# A nanobody against a MoaD/ThiS family protein, residue by residue

The starting design was a nanobody that sat across the strands and neighbouring loops of its target, a bacterial MoaD/ThiS family protein. All structures and binding effects described here came from a prediction model, not from experiments.

Target: MLVIKLNVQLFGILADHLPEGEKGKTILEFEDTLTFKELTKKLGIRRRVNFAVNGEHDLDDTHVLNDGDEVLVFSTVSGG

Starting nanobody: QVQLVESGGGLVQAGGSLRLSCAASGFTFPIEFTGWYRQAPGKQRELVAAISSGGSTNYADFVKGRFTISRGNAKNTVYLQMNSLSVEDTAVYYCATLAIDYESGKGEFYWGQGTQVTVSS

Backbone model:
Amino acid sequence: MLVIKLNVQLFGILADHLPEGEKGKTILEFEDTLTFKELTKKLGIRRRVNFAVNGEHDLDDTHVLNDGDEVLVFSTVSGG
Amino acid sequence: QVQLVESGGGLVQAGGSLRLSCAASGFTFPIEFTGWYRQAPGKQRELVAAISSGGSTNYADFVKGRFTISRGNAKNTVYLQMNSLSVEDTAVYYCATLAIDYESGKGEFYWGQGTQVTVSS
Repeated sequence: MLVIKLNVQLFGILADHLPEGEKGKTILEFEDTLTFKELTKKLGIRRRVNFAVNGEHDLDDTHVLNDGDEVLVFSTVSGG
Repeated sequence: QVQLVESGGGLVQAGGSLRLSCAASGFTFPIEFTGWYRQAPGKQRELVAAISSGGSTNYADFVKGRFTISRGNAKNTVYLQMNSLSVEDTAVYYCATLAIDYESGKGEFYWGQGTQVTVSS
């Protein structure tokens, strides 16, 4: 069984979506690759978010996450 | 005010080397990533290399060990050492930073103006 490990950091209130996260940062394991959209569903994230994978942004939420990826998830909303 | 200033671009023969520099200033939020992107004519901008605040690095597959990203410590300067250049590396190279306000979780990317790298055969 293939296991992928994602280094995930959720910022601000998004950190509440990690059941055992250490202030929004943890390693998540999955049995197979998944898209960012699928990751948000598994974490119960329902609000709009931005993300970066390994420092790259402007990715579609259908972007496939691979073993070892560093995933930063942050708010799209600027107060104003 | 936030500024990113790239330098080090230019014309170089294939097989040659260039070192790009990116100096960041005016940030009030922690910088989580600094990276280099490039855009060749007719192509979309693509990641070349990134370095995290903790020093972890990431390289695009096409780099194949030819480029090294590094950080000058106290000056918020990031370098891209580019070796074994080929004509396929010709592009405008952009420095970009991801800064995220820890408390609000709001994140923004900032972009430099770009520096031209031209590799002649």

Residues are numbered sequentially along each chain, without an antibody scheme. In CDR3, Leu98 and Ile100 lay against target Phe74, Ile100 also reached target Phe11, and Gly105 paired with the backbone of target Ser75. In CDR1, Glu32 touched target Phe11, while Phe33 covered target Asn54, Gly55, Glu70 and Leu72. Asn58 of CDR2 hydrogen-bonded to target Asn54. Framework Leu47 met target Glu56, and the nanobody's Phe109 and Trp111 rested on target His57.

Each mutant was built from, and compared with, the best design so far, called the parent sequence.

## CDR3 along the target's strands

The first mutant, Gly105Trp, replaced the glycine that shared a backbone hydrogen bond with target Ser75. The nanobody's predicted hold loosened greatly. No reliable bound arrangement emerged, perhaps because a bulky ring was hard to accommodate where the two backbones met.

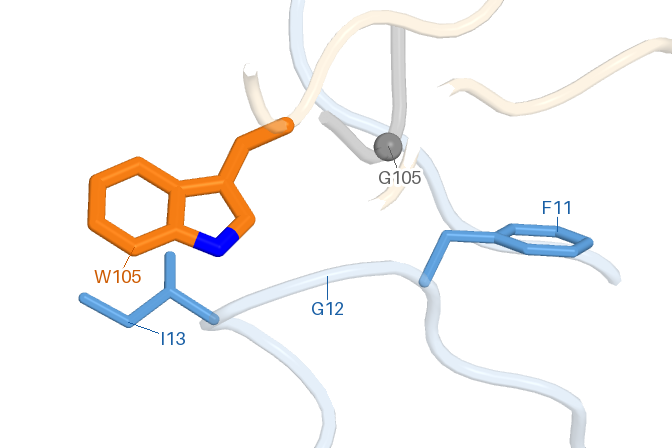
Gly105Trp beside target Phe11, Gly12 and Ile13, with the old residue in gray, the new one in orange and target residues in blue. The close-ups each come from a single predicted structure, whose polar contacts are dashed; the discussion ignores those that don't recur across predictions.

Next, Gly105Ser put a small side chain at the same spot, while Leu98Tyr enlarged the residue lying on target Phe74. The prediction placed this pair below the parent sequence. Its position on the target was uncertain, and either mutation could have been responsible.

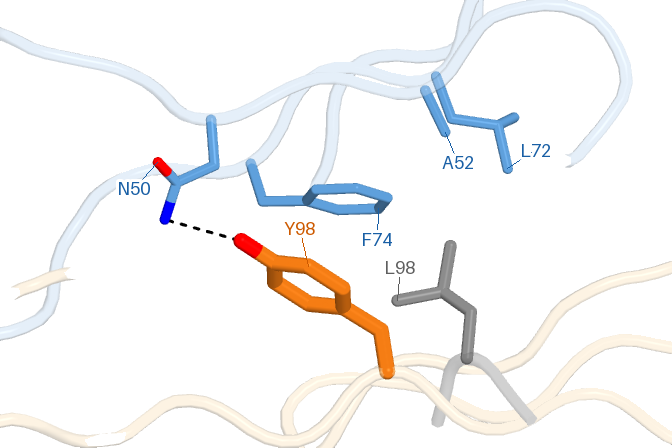
Leu98Tyr with target Asn50, Ala52, Leu72 and Phe74.

Gly105Met offered a flexible, nonpolar side chain opposite target Ser75. Modelled binding suffered badly, and no dependable complex formed. Flexibility apparently could not substitute for glycine's small size or backbone freedom.

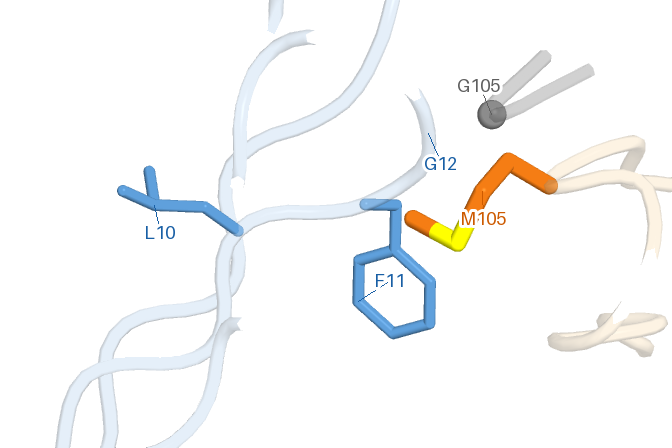
Gly105Met laid onto the parent's pose, with target Leu10, Phe11 and Gly12.

Glu103Ser and Lys106Gln removed two CDR3 charges. The glutamate had only grazed target Gly12, and the lysine target Ser75 and Val77. Predicted binding held about steady, and neither mutation was kept. Ser103 remained peripheral and Gln106 settled against target Val77, suggesting that this pair of charges contributed little.

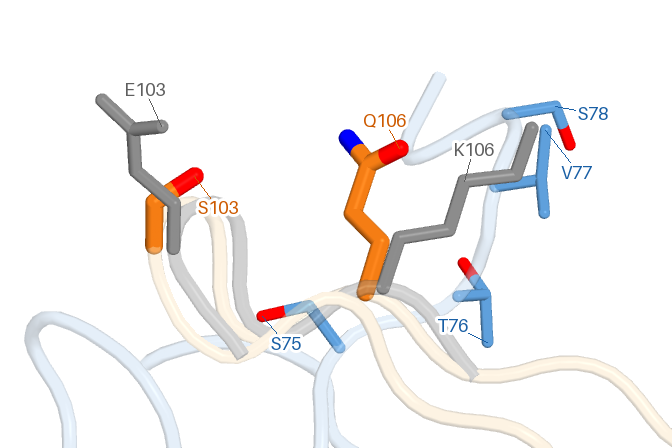
Lys106Gln and Glu103Ser with target Ser75, Thr76, Val77 and Ser78.

Leu98Tyr, at the contact with target Phe74, was then paired with Tyr102Glu, which replaced a CDR3 ring that brushed target Gly12 and Lys23. The computed grip loosened, leaving no trustworthy placement. Both mutants containing Tyr98 had lost ground, hinting that leucine fitted this hydrophobic patch better, although that mutation was never tested alone.

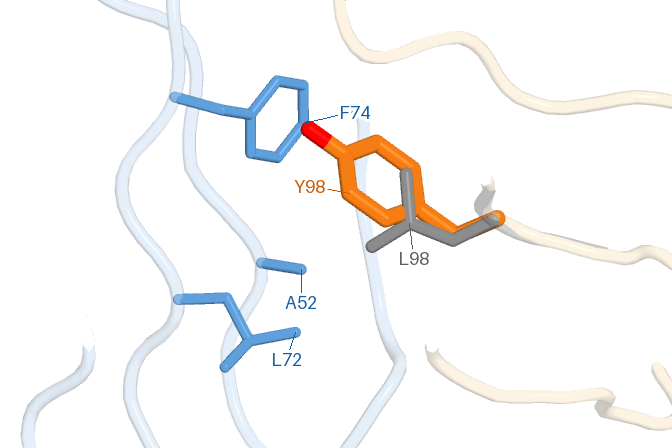
Leu98Tyr superimposed on the parent's pose, with target Ala52, Leu72 and Phe74.

## CDR1 and CDR2 around target Glu70

Phe33Trp enlarged the CDR1 ring covering target Asn54, Gly55, Glu70 and Leu72. The prediction ranked it far above the starting design, and it became the parent sequence.

Trp33 retained the first three contacts but not target Leu72. Elsewhere, the nanobody's Ser56 gained a hydrogen bond to target Glu70, and its Glu32 left target Phe11. Tryptophan's broad ring, with its polar NH, may have suited this partly polar surface better than phenylalanine.

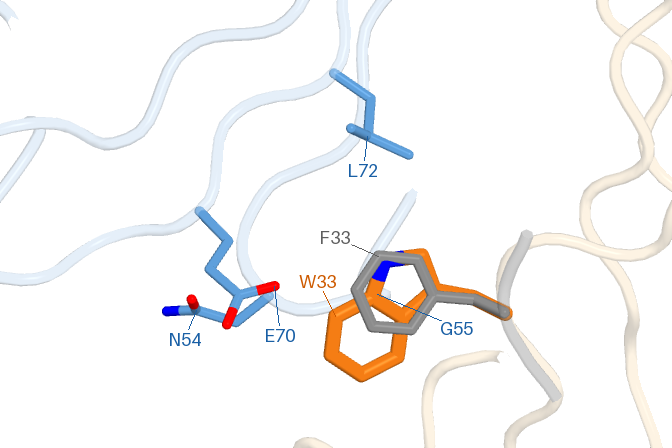
Phe33Trp with target Asn54, Gly55, Glu70 and Leu72.

Ser56Asp changed the CDR2 serine now bonded to target Glu70. Predicted binding was essentially unaffected, so serine stayed. Asp56 made no lasting contact, as might be expected beside another acid, but the nanobody's Trp33 now hydrogen-bonded to target Glu70, possibly compensating.

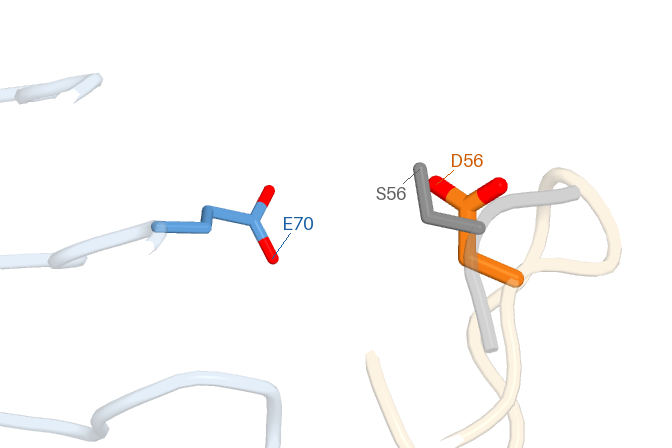
Ser56Asp beside target Glu70.

## Backbone contacts at target Ser75 and Asn54

Gly105Asp introduced a short acid where CDR3 paired with target Ser75. Computed binding was much lower. Yet Asp105 preserved the backbone bond, added another hydrogen bond to target Ser75, and touched target Phe11 and Gly12. These contacts did not explain the loss, though strain in a loop shaped around glycine might.

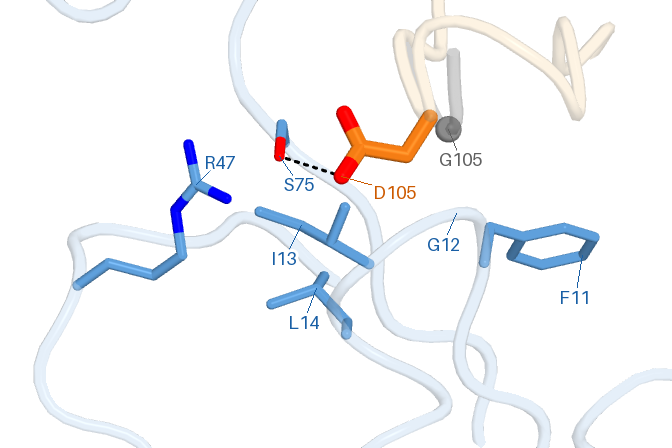
Gly105Asp among target Phe11, Gly12, Ile13, Leu14, Arg47 and Ser75.

Asn58Glu replaced the CDR2 amide that leaned on target Asn54 and hydrogen-bonded to its backbone. The modelled hold weakened sharply, and the nanobody could not be placed with confidence. Glutamate is longer, charged and unable to donate a hydrogen bond, any of which could have spoiled the fit.

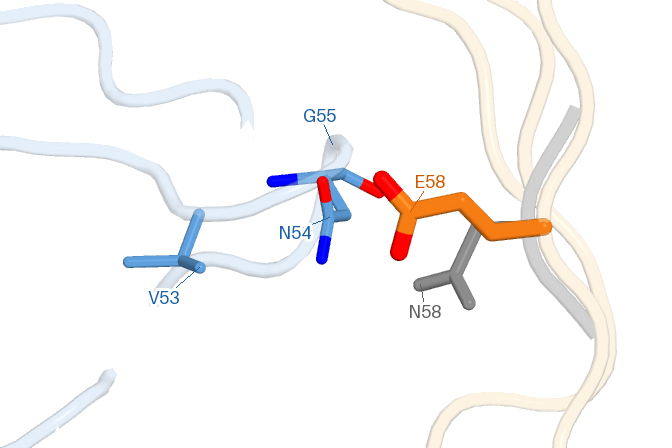
Asn58Glu laid onto the parent's pose, with target Val53, Asn54 and Gly55.

Tyr102Met and Gly105Glu changed a ring that by now rested on target Phe11 and the glycine paired with target Ser75. The mutant ranked far below the parent sequence in the prediction.

Met102 still touched target Phe11 and made a backbone bond with target Gly12. Glu105 kept its backbone pairing, lay against target Phe11 and Ser75, bonded to the backbone of target Ile13, and formed a salt bridge with target Arg47. Given the single mutants, losing Gly105 was the likelier cause. A longer list of contacts need not mean a better design.

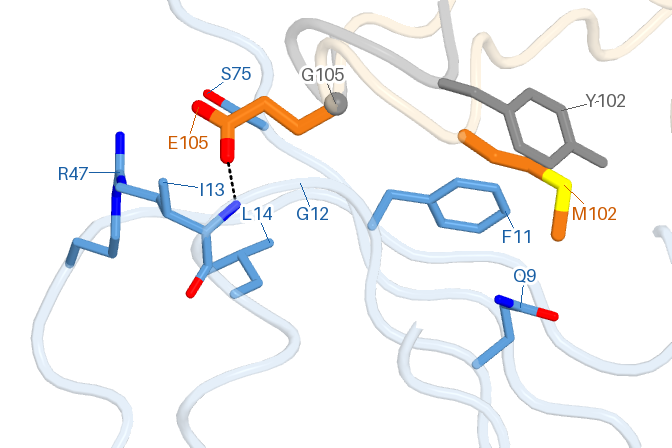
Gly105Glu and Tyr102Met with target Gln9, Phe11, Gly12, Ile13, Leu14, Arg47 and Ser75.

## Side chains near target Gly12, His57 and Glu70

Glu103Leu made a CDR3 residue that skimmed target Gly12 hydrophobic. Binding was predicted to be largely unaffected, and the parent sequence stood. Leu103 hardly reached the target either, which probably explained the indifference, although the nanobody's Trp33 picked up a contact with target Leu72.

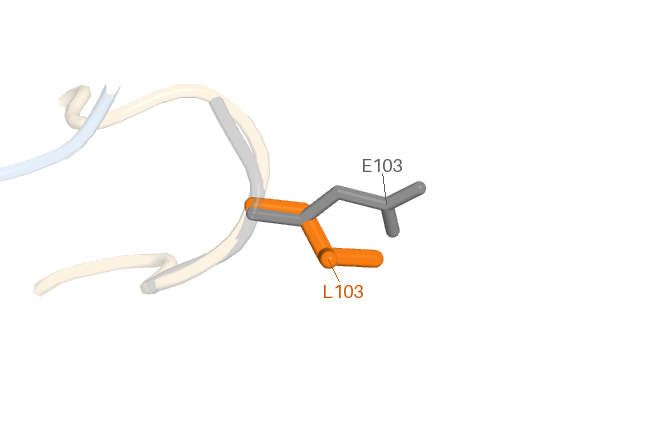
Glu103Leu, with no target residue near enough to be drawn.

Phe109Ser removed a CDR3 ring that, in this parent, touched target Asn50, His57 and Phe74. Expected binding stayed about level, and the mutation was not adopted.

Ser109 hydrogen-bonded to target His57. The nanobody's Tyr37 gained contacts with target Glu56 and Asp58, and its Leu98 with target His57. Meanwhile, its Trp111 left that histidine and its Ser56 lost the bond to target Glu70. The rearrangement may have offset the missing ring.

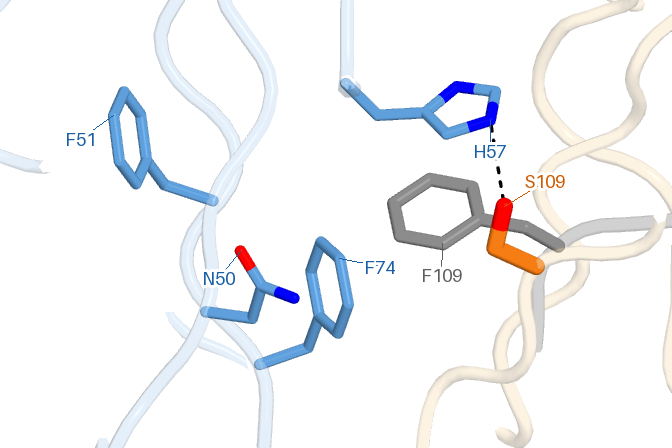
Phe109Ser with target Asn50, Phe51, His57 and Phe74.

Ser56Ile and Ser104Thr altered the CDR2 partner of target Glu70 and a CDR3 serine lightly touching target Gly12 and Ser75. The predicted hold was about the same, and both serines stayed. Ile56 leaned on target Glu70 without a hydrogen bond, while Thr104 remained marginal. The bond from Ser56 again looked dispensable.

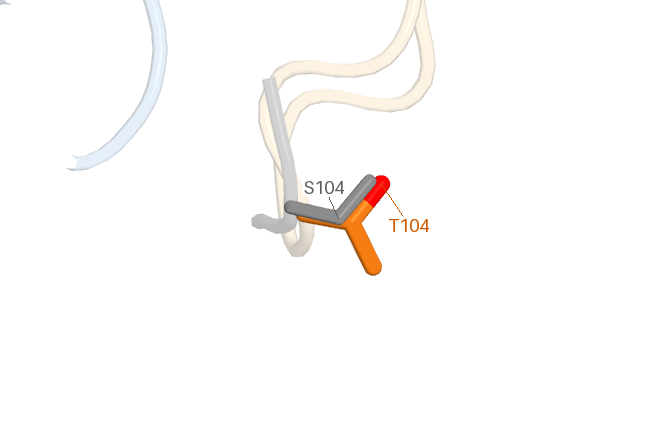
Ser104Thr, with no target residue within drawing distance.

## The patch around target Asn54 and Gly55

Trp33Gln exchanged the ring over target Asn54, Gly55 and Glu70 for a slimmer amide. The prediction put it below the parent sequence. Gln33 touched target Gly55 and Leu72, and the nanobody's Ser56 lost its bond to target Glu70. A polar group apparently could not replace the broad aromatic surface.

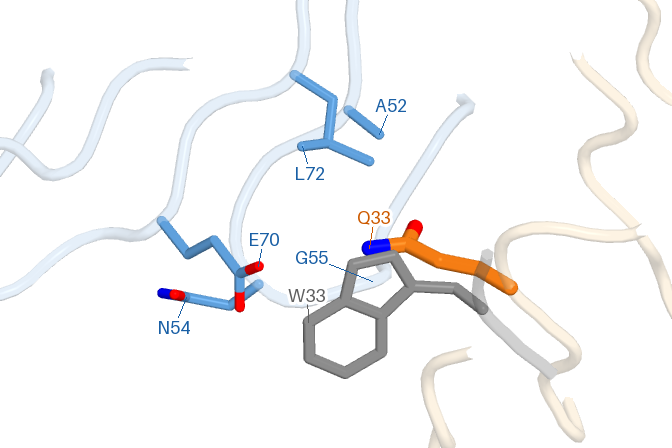
Trp33Gln with target Ala52, Asn54, Gly55, Glu70 and Leu72.

Asn58Leu swapped the amide bonded to the backbone of target Asn54 for a nonpolar group of similar size. Computed binding suffered severely, with no convincing bound structure. Neither leucine nor glutamate can donate a side-chain hydrogen bond, so that ability was probably what made asparagine valuable.

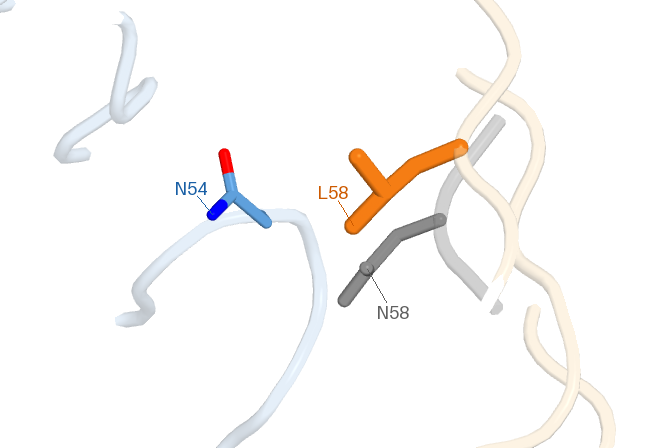
Asn58Leu beside target Asn54.

Trp33Asp placed an acid at the contact with target Asn54, Gly55 and Glu70, while Gly107Leu altered another CDR3 glycine paired with the backbone of target Ser75. Predicted binding was far lower, and no clear arrangement emerged. Repulsion from target Glu70 and crowding near target Ser75 were both plausible, but could not be separated.

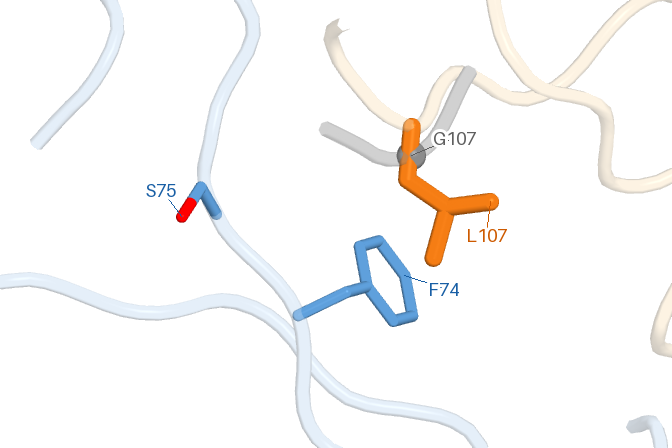
Gly107Leu overlaid on the parent's pose, with target Phe74 and Ser75.

## CDR1 and the base of CDR3

Glu32Tyr changed a CDR1 acid then resting on target Leu72, and Phe109Tyr added a hydroxyl to the ring against target Asn50, His57 and Phe74. The modelled hold tightened, and this double mutant became the parent sequence.

Tyr32 spanned target Phe11 and Leu72, while Tyr109 retained only target His57. The nanobody's Ile100 also reached target Leu72, and its Tyr102 hydrogen-bonded to the backbones of target Gly12 and Lys23. A ring plausibly suited the hydrophobic patch better than an acid, but neither mutation could be credited alone.

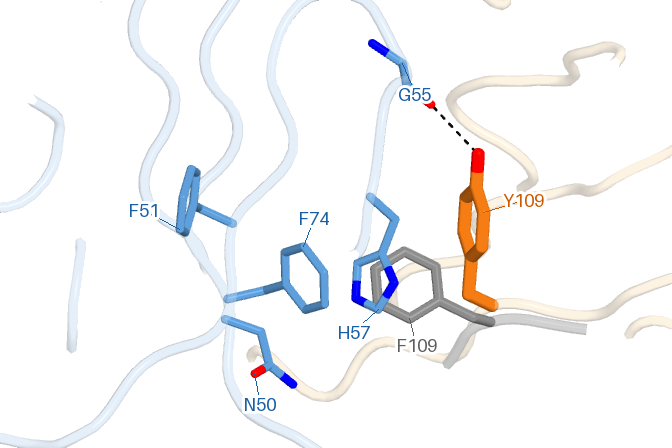
Phe109Tyr with target Asn50, Phe51, Gly55, His57 and Phe74.

Glu108Arg reversed the charge of a CDR3 residue lying against target Val77. It fell below the parent sequence in the prediction. Arg108 kept that contact, while the nanobody's Ser56 lost its bond to target Glu70. That bond had been lost without cost before, so the contacts left the decline unexplained.

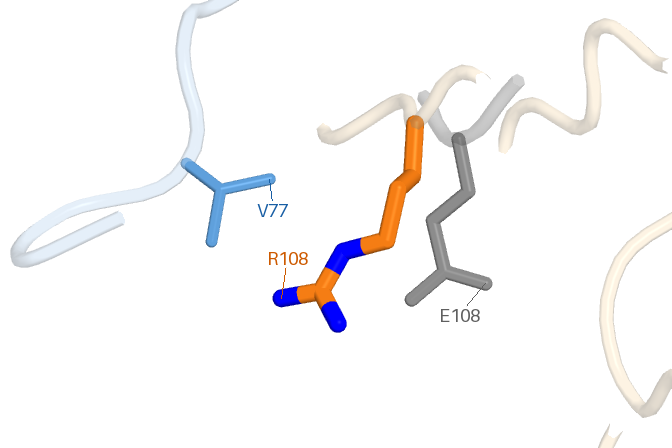
Glu108Arg beside target Val77.

Tyr109Trp enlarged the CDR3 ring on target His57. Predicted binding improved, and the mutation was kept. Trp109 touched target Glu56 as well as His57, suggesting that the wider ring covered this loop more fully.

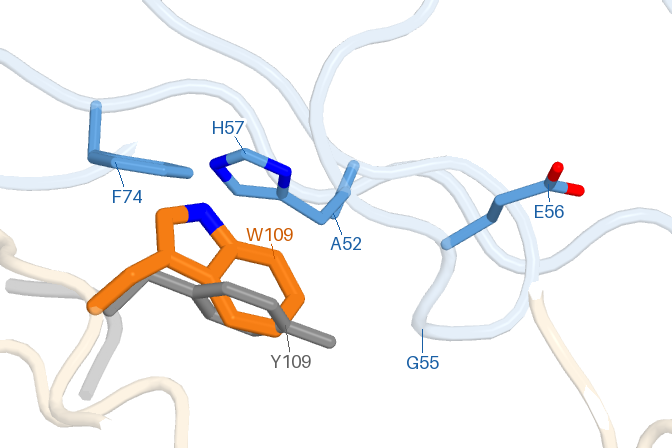
Tyr109Trp with target Ala52, Gly55, Glu56, His57 and Phe74.

## The whole interface

The best design combined Glu32Tyr, Phe33Trp and Phe109Trp. It ranked far above the start in predicted binding, and its interface was modelled with confidence.

Final nanobody: QVQLVESGGGLVQAGGSLRLSCAASGFTFPIYWTGWYRQAPGKQRELVAAISSGGSTNYADFVKGRFTISRGNAKNTVYLQMNSLSVEDTAVYYCATLAIDYESGKGEWYWGQGTQVTVSS

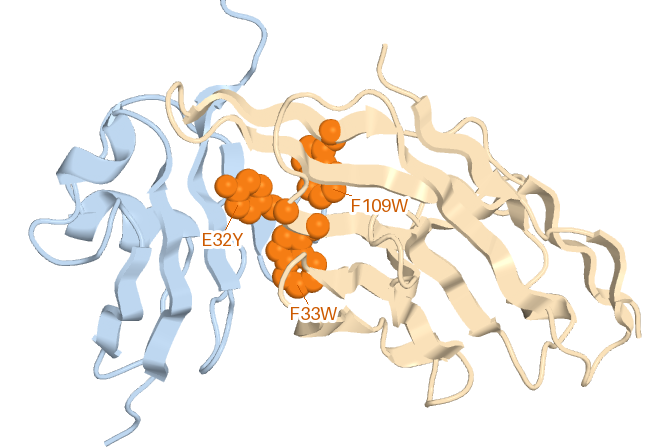
The final complex, with the target in pale blue, the nanobody in pale orange and the side chains that differ from the start as orange spheres.

Against this target, the predictions favored broad aromatic side chains around preserved backbone contacts. The clearest preference was tryptophan at nanobody position 33, over target Asn54, Gly55 and Glu70. Tryptophan also helped at 109, against target Glu56 and His57, although serine had matched phenylalanine there. Tyrosine at 32 suited target Phe11 and Leu72, with support only from a double mutant. The nanobody's Leu98, Ile100 and Tyr102 completed the cover over target Phe74 and Phe11.

The predictions also favored keeping the nanobody's Gly105 against target Ser75 and its Asn58 against target Asn54, along with Gly107 on weaker evidence. Nanobody positions 56, 103, 104 and 106 tolerated the replacements tried, without gain. The changes to avoid were glutamine or probably an acid at 33, arginine at 108, probably tyrosine at 98 and, above all, losing the amide at 58 or adding a side chain at 105, however attractive its new contacts looked.